Side-chain edits in a nanobody directed at a Roadblock/LC7 protein

The target is a Roadblock/LC7 family protein from the TACK group, with the sequence: MSVTQNVNENEEKLLNMILGEIPSSRVAIICDHEGNILWNSIRDNTTSYLTVDETKESLKRSIESWEKRDVLSEKIGKGKYAIVAYDKIKRITVPLPNNHLLFVSLEGEEFGNIQNIMTIVNWVEENMPL

The starting nanobody (VHH) has the sequence: EVQLVESGGGLVQTGDSLRLSCAASGSTPSPFQSAWFRQAPGKQRELVARVGLLGSRDYADFAKVRFTISRDTAKQTVYLQMSSLRPEDTAVYYCAVDGFSDDYWGQGTQVTVSS

The predicted pose of the binder on its target:
């Protein structure tokens, strides 16, 4: 159990919950709207496929894509998540209410991982506002 | 106001089993995780087991084989099944729930294992 301090601790708790509850999760990151990494959690013994610079560039591309997706929100509702699947990993991004972006790298073929991530995100937003 | 009430502790013999219960009373939101901790005299409180929102379970090394955490969401109750008890398991056992912005703790229940 942690002592509640401020808003930053809630985001770190979110990442730790994802890695703790979802065995296939490899890396979890929260970045700001400019792609700066604010929180980073990595599962022990995880192979890093991308360099820090490659990761930052990927986060910036995700942010730009979400800005474009937001244009449609008045017509079809707020965007929830996006997934890009590669042979080795899946990369999911989730816009957070505080204009931050959650990124999770997953391995394996399970479809339930997305629902599980969103269950955790929704719980945190409802119980530990970001 | 949420209250956690532990029960099931007591004096037992080496090798015995006990089942601890932790019932939540009052209006509670769905907790993210529930856990058991223990504290022996003169020692720091230590994690025994936890169960997360999605049902994942995590155990301290001393508990992995002998103890099982479970949760009955409908009854708002968390259990710790302890088997093959040893004198070193003697401690006050505390239930904890990570909930709405705060952590909640029970009063503790004493487990004493005699030789």
């Amino acid at each position: 159990m942690s002592v509640t301090q401020n808003v930053n601790e809630n985001e770190e708790k979110l990442l730790n919950m994802i890695l703790g509850e979802i065995p296939s999760s490899r890396v979890a990151i929260i970045c700001d709207h400019e792609g700066n990494i604010l929180w980073n959690s990595i599962r022990d013994n995880t192979t890093s496929y991308l360099t820090v610079d490659e990761t930052k560039e990927s986060l910036k591309r995700s942010i730009e894509s979400w800005e474009k997706r937001d244009v449609l929100s008045e017509k079809i509702g707020k965007g929830k998540y996006a997934i890009v699947a590669y042979d080795k990993i899946k990369r999911i991004t989730v816009p957070l209410p505080n204009n931050h972006l959650l990124f999770v790298s997953l391995e394996g073929e399970e479809f339930g991982n997305i629902q599980n991530i969103m269950t955790i995100v929704n719980w945190v937003e409802e119980n530990m506002p970001l | 106001e949420v209250q956690l009430v532990e029960s099931g502790g007591g004096l037992v013999q080496t090798g015995d089993s006990l089942r601890l219960s932790c019932a939540a009373s009052g209006s509670t939101p769905s907790p993210f995780q529930s856990a058991w901790f223990r504290q022996a005299p003169g020692k720091q409180r230590e994690l025994v087991a936890r169960v997360g929102l999605l049902g994942s379970r995590d155990y301290a090394d001393f508990a992995k084989v002998r103890f099982t955490i479970s949760r009955d969401t409908a009854k708002q109750t968390v259990y710790l099944q302890m088997s093959s008890l040893r004198p070193e398991d003697t401690a006050v056992y505390y239930c904890a729930v990570d909930g709405f912005s705060d952590d909640y703790w029970g009063q503790g229940t004493q487990v004493t294992v005699s030789s």

All structures and effects on binding described here come from computation rather than experiment.

The first trial, L54F in the binder's CDR2 (numbered sequentially along the chain), ranks worse than the starting design. Neither version can be placed reliably on the target, so contacts cannot explain the difference. The starting design remains the current lead.

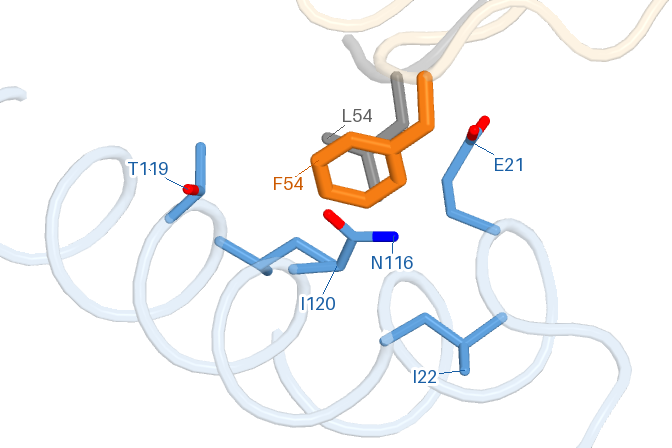
L54F is shown with the old side chain in gray, the new one in orange, and target residues including Glu21, Thr119 and Ile120 in blue. The close-ups each come from a single predicted structure, whose polar contacts are dashed; the text counts only contacts that most of the models share.

The second trial, P31R+L53Y, also comes out behind in the prediction. It puts a charge into CDR1 and an aromatic ring into CDR2, but the binding geometry is still uncertain and neither edit can be singled out. Both are dropped.

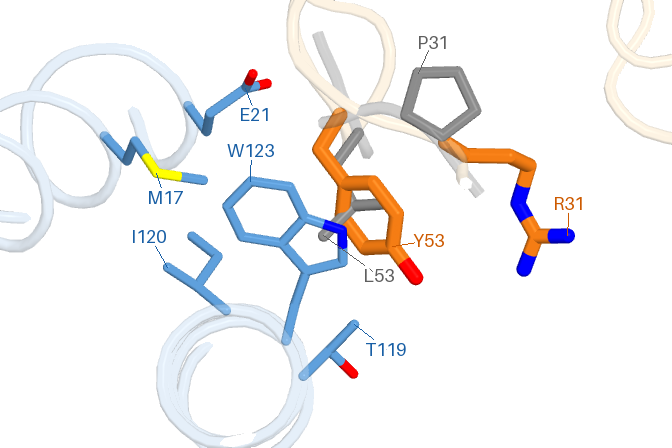
P31R+L53Y is drawn with target residues Met17, Glu21, Thr119, Ile120 and Trp123.

In the third trial, L54T+V97I leaves the ranking about unchanged. CDR2 receives a smaller, polar side chain and CDR3 a slightly larger aliphatic one, with no dependable model of the complex to show what either does. The starting design is kept.

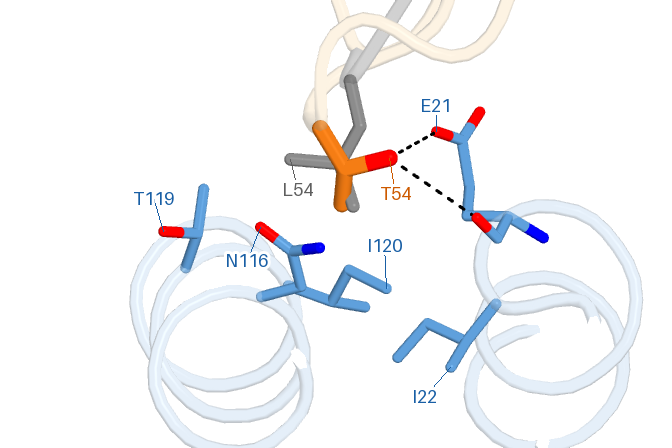
L54T appears with target residues Glu21, Ile22, Asn116, Thr119 and Ile120.

The fourth trial makes the single edit S56T, and the variant is predicted to bind more tightly. The nanobody now takes a defined position, in which Thr56 of CDR2 hydrogen-bonds to the target's helical Glu21 and rests against it. Threonine keeps serine's hydroxyl and adds a methyl group, which may both orient the hydroxyl and supply packing surface. This variant becomes the current lead.

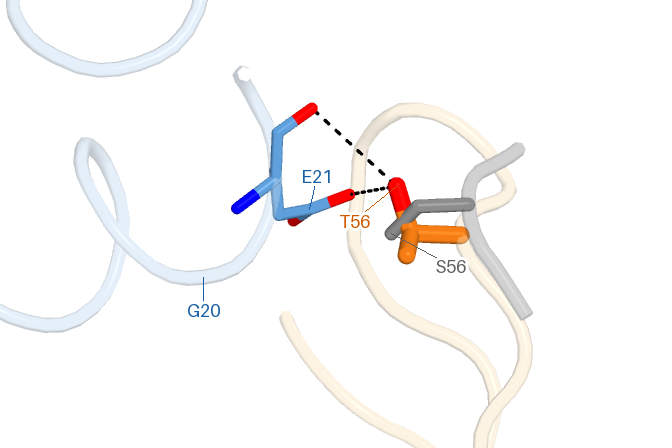
S56T is shown beside target residues Gly20 and Glu21.

The fifth trial, L54V+S101R, brings a predicted gain. Like the leucine before it, binder Val54 bonds through its backbone to target Glu21 and lies against Glu21, Asn116, Thr119 and Ile120, so a shorter side chain appears sufficient. In CDR3, position 101 merely trades a glancing contact with target Pro129 for one with Asn127. Elsewhere, binder Thr56 gains a backbone hydrogen bond to Glu21, and binder Phe100 reaches target Asn10. The benefit may therefore be indirect, and both edits are carried forward.

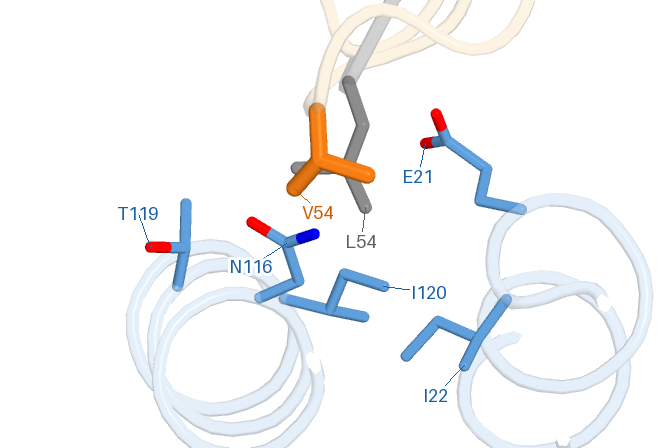
L54V is drawn among target residues Glu21, Ile22, Asn116, Thr119 and Ile120.

With G52Q+D98R, the sixth trial ranks far worse than the current lead. Binder Gly52 and Asp98 only graze target Glu21 and Lys13, respectively, yet their replacement leaves no reliable binding arrangement. There may be little room for a side chain at position 52, or the new arginine may be repelled by Lys13. Neither edit is kept.

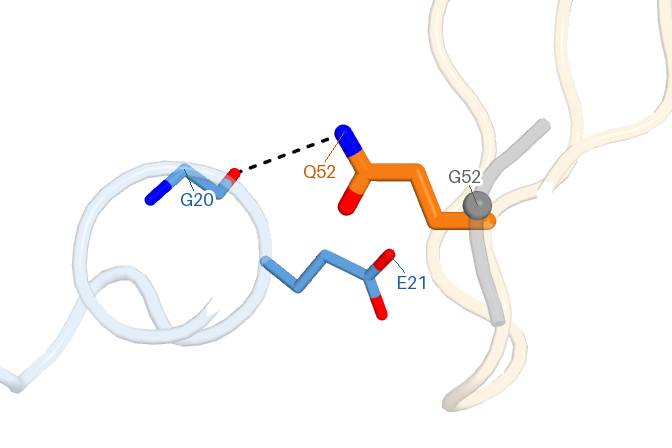
G52Q appears with target residues Gly20 and Glu21.

The variant in the seventh trial, T56Y+R101Q, is predicted to bind more weakly. Binder Tyr56 still leans on target Glu21 but lacks the hydrogen bonds that threonine makes there, plausibly because its long ring fits poorly where a short polar group sits. Binder Gln101 acquires a hydrogen bond to target Asn10, which apparently does not compensate. The current lead stands.

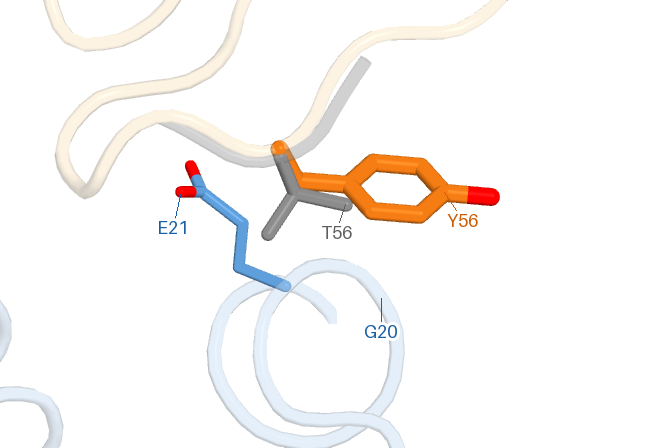
T56Y is shown with target residues Gly20 and Glu21.

The eighth trial, P29R+F32A in CDR1, comes out ahead in the prediction. Where binder Pro29 has no persistent contact, Arg29 hydrogen-bonds to target Asn127 and the backbone of Glu126, at a helix end where exposed carbonyls generally suit arginine. Binder Ala32 gives up the phenylalanine's contact with target Lys13 but retains Met17 and Trp123. Binder Leu53 also gains contact with Met17, and binder Phe100 with target Val124. Removing the ring may let the loops settle closer, although its effect cannot be separated from that of the arginine. Both edits enter the current lead.

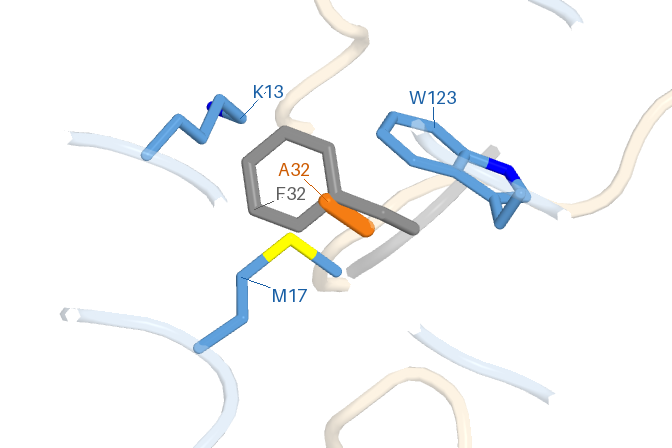
F32A is drawn with target residues Lys13, Met17 and Trp123.

The ninth trial, S30P+D98E, ranks better, and both edits are retained. Their own contacts are unchanged: the binder's backbone at position 30 still bonds to target Trp123, and Glu98 preserves the salt bridge that Asp98 by now forms with target Lys13. What is new is a hydrogen bond from the backbone of binder Phe100 to Lys13. Proline may stiffen CDR1 in a useful shape, while the longer acid may give CDR3 room to adjust.

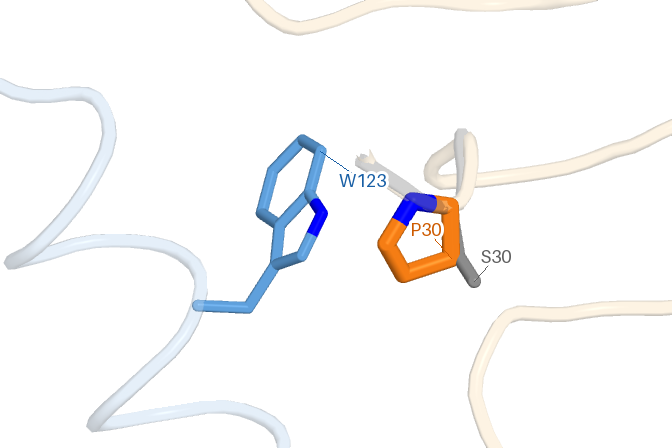
S30P appears beside target residue Trp123.

In the tenth trial, G52Y+L53V produces a large predicted loss. Binder Leu53 spans target Met17, Thr119, Ile120 and Trp123 and bonds through its backbone to Glu21, whereas Val53 keeps only the Trp123 contact. Binder Tyr52 now presses on Glu21, but hydrogen bonds from binder Thr56 to that residue disappear, as does the bond from binder Arg29 to target Asn127. Valine may be too short for this largely nonpolar patch, and tyrosine may displace the loop. The pair is discarded.

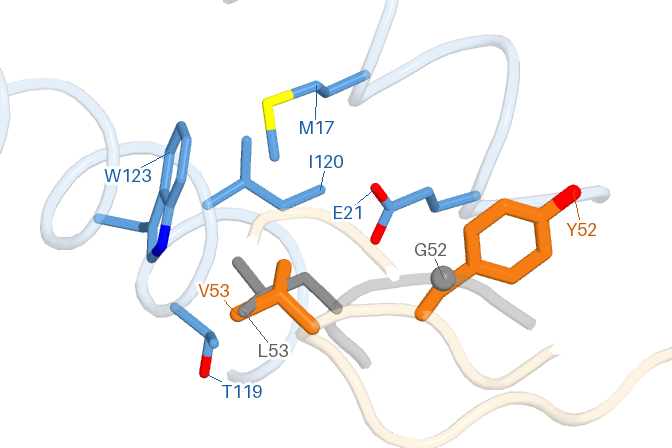
G52Y+L53V is shown with target residues Met17, Glu21, Thr119, Ile120 and Trp123.

The eleventh trial, G52D+L53Y, falls far behind in the prediction and is not kept. The variant has no trustworthy placement, so any explanation rests on the current lead. There, an aspartate at binder position 52 would lie near the like-charged target Glu21, and a tyrosine would have to fit the space that leucine occupies.

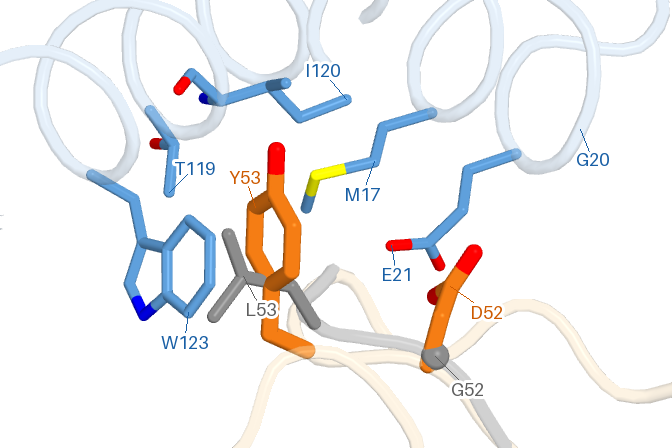
G52D+L53Y is laid onto the earlier design's pose, with target residues including Met17, Glu21, Ile120 and Trp123.

The twelfth trial, T56A+R101W, ranks worse. Binder Ala56 keeps its backbone bond and packing with target Glu21 but, having no hydroxyl, loses threonine's side-chain hydrogen bonds to it. Binder Trp101 settles against target Pro129, which arginine only brushes, and binder Phe100 loses its backbone bond to target Lys13. The result is consistent with a useful hydroxyl at position 56, though the tryptophan may also contribute. The current lead is unchanged.

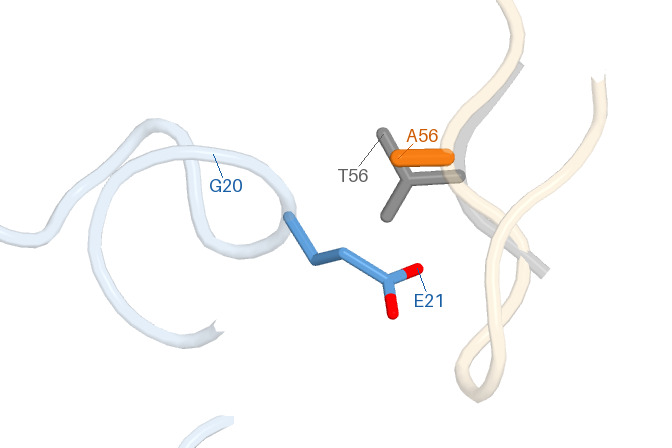
T56A is drawn beside target residues Gly20 and Glu21.

In the thirteenth trial, R29K+L53Y is predicted to bind much more weakly. Binder Lys29 holds the hydrogen bond to target Asn127 but not that to the Glu126 backbone, perhaps because an amine bridges less widely than arginine's guanidinium group. Binder Tyr53 keeps most of leucine's contacts but loses target Ile120, suggesting that a flat ring fits this patch less well. These modest changes only partly explain so large a loss, and neither edit is adopted.

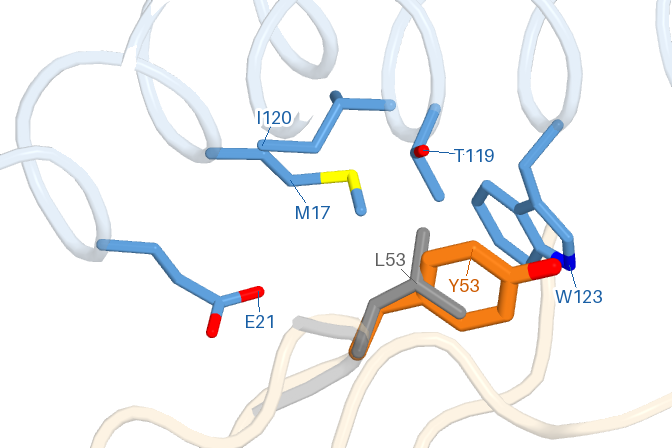
L53Y appears among target residues Met17, Glu21, Thr119, Ile120 and Trp123.

The fourteenth trial, A32R+G55S, ranks far worse and is set aside. Binder Arg32 still touches target Met17 and Trp123, and binder Ser55, like the glycine, scarcely meets target Glu21. The losses lie elsewhere: binder Leu53 leaves Met17, and the salt bridge from binder Glu98 to target Lys13 breaks. A long cation at position 32 could crowd the leucine and disturb the lysine, although a cost from replacing the flexible glycine is also possible.

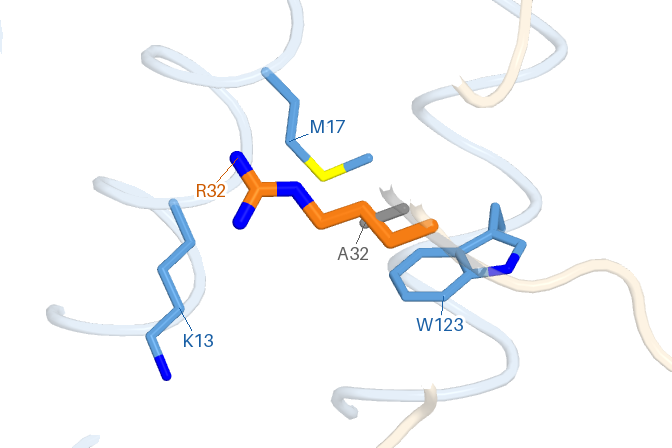
A32R is shown with target residues Lys13, Met17 and Trp123.

The fifteenth trial, T28S+D103E, gives a predicted gain, and both edits are kept. Binder Ser28 lightly touches target Pro129 and Leu130, where threonine has no lasting contact, and binder position 103 has none before or after. Binder Val2 and Ser27 now rest on Leu130, while binder Arg29 exchanges its bond to target Asn127 for one to the Trp123 backbone. Binder Phe100 loses its backbone bond to target Lys13. CDR1 may be shifting toward the target's C-terminus, but the contacts do not reveal which edit is responsible.

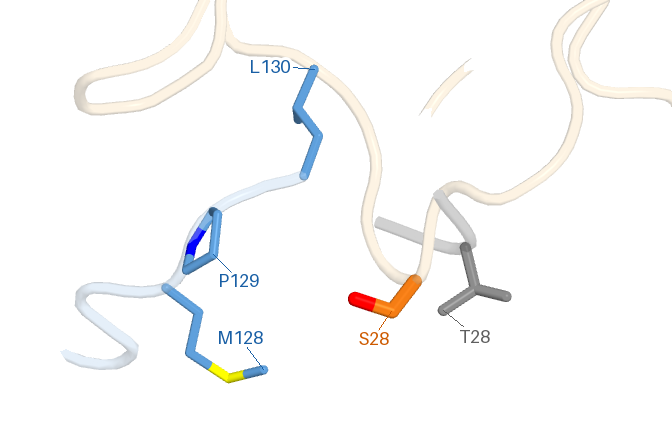
T28S is drawn with target residues Met128, Pro129 and Leu130.

The best design overall carries T28S+P29R+S30P+F32A+L54V+S56T+D98E+S101R+D103E. It ranks far better than the starting design, and its interface is predicted with confidence. Its sequence is: EVQLVESGGGLVQTGDSLRLSCAASGSSRPPAQSAWFRQAPGKQRELVARVGLVGTRDYADFAKVRFTISRDTAKQTVYLQMSSLRPEDTAVYYCAVEGFRDEYWGQGTQVTVSS

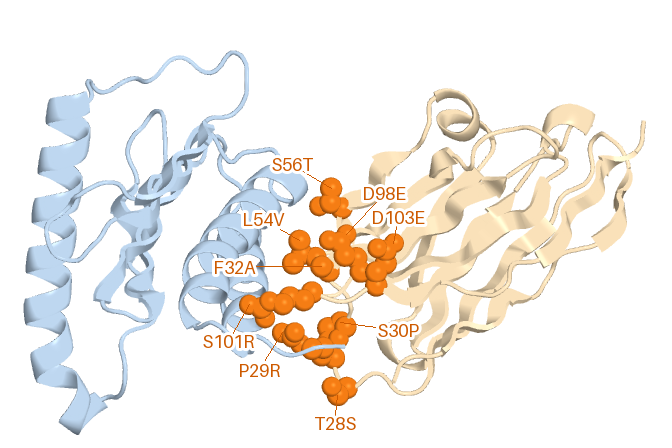
The whole final complex shows the target in pale blue and the binder in pale orange, with side chains that differ from the start as orange spheres.

The predictions favor a binder that covers the target's helical patch of Met17, Thr119, Ile120 and Trp123 with modestly sized aliphatic side chains: leucine at binder position 53, flanked by valine at 54 and alanine at 32. Beside this patch, target Glu21 is held by the CDR2 backbone and by threonine at 56, whose introduction is the only gain traced to a single edit.

Around this core, the models favor complementary charges, with binder Glu98 paired to target Lys13 and, in the final complex, binder Arg29 and Arg101 paired to target Glu126 and Glu9, respectively. The aromatic binder Phe100 lies against target Asn10, Lys13, Trp123 and Asn127. The target's terminal Leu130 is surrounded by the binder's Val2, Ser27, Arg29, Pro31, Val97 and Tyr104, which offer it a largely nonpolar surface.

The predictions disfavor replacing binder Gly52, putting tyrosine or valine at 53, exchanging Thr56 for tyrosine or alanine, and placing arginine at 32 or 98 near target Lys13. Each of these cautions is inferred from paired edits, and those at positions 52 and 53 have the most repeated support. Phenylalanine at 54 is disfavored on its own, though it is tested only in the starting design.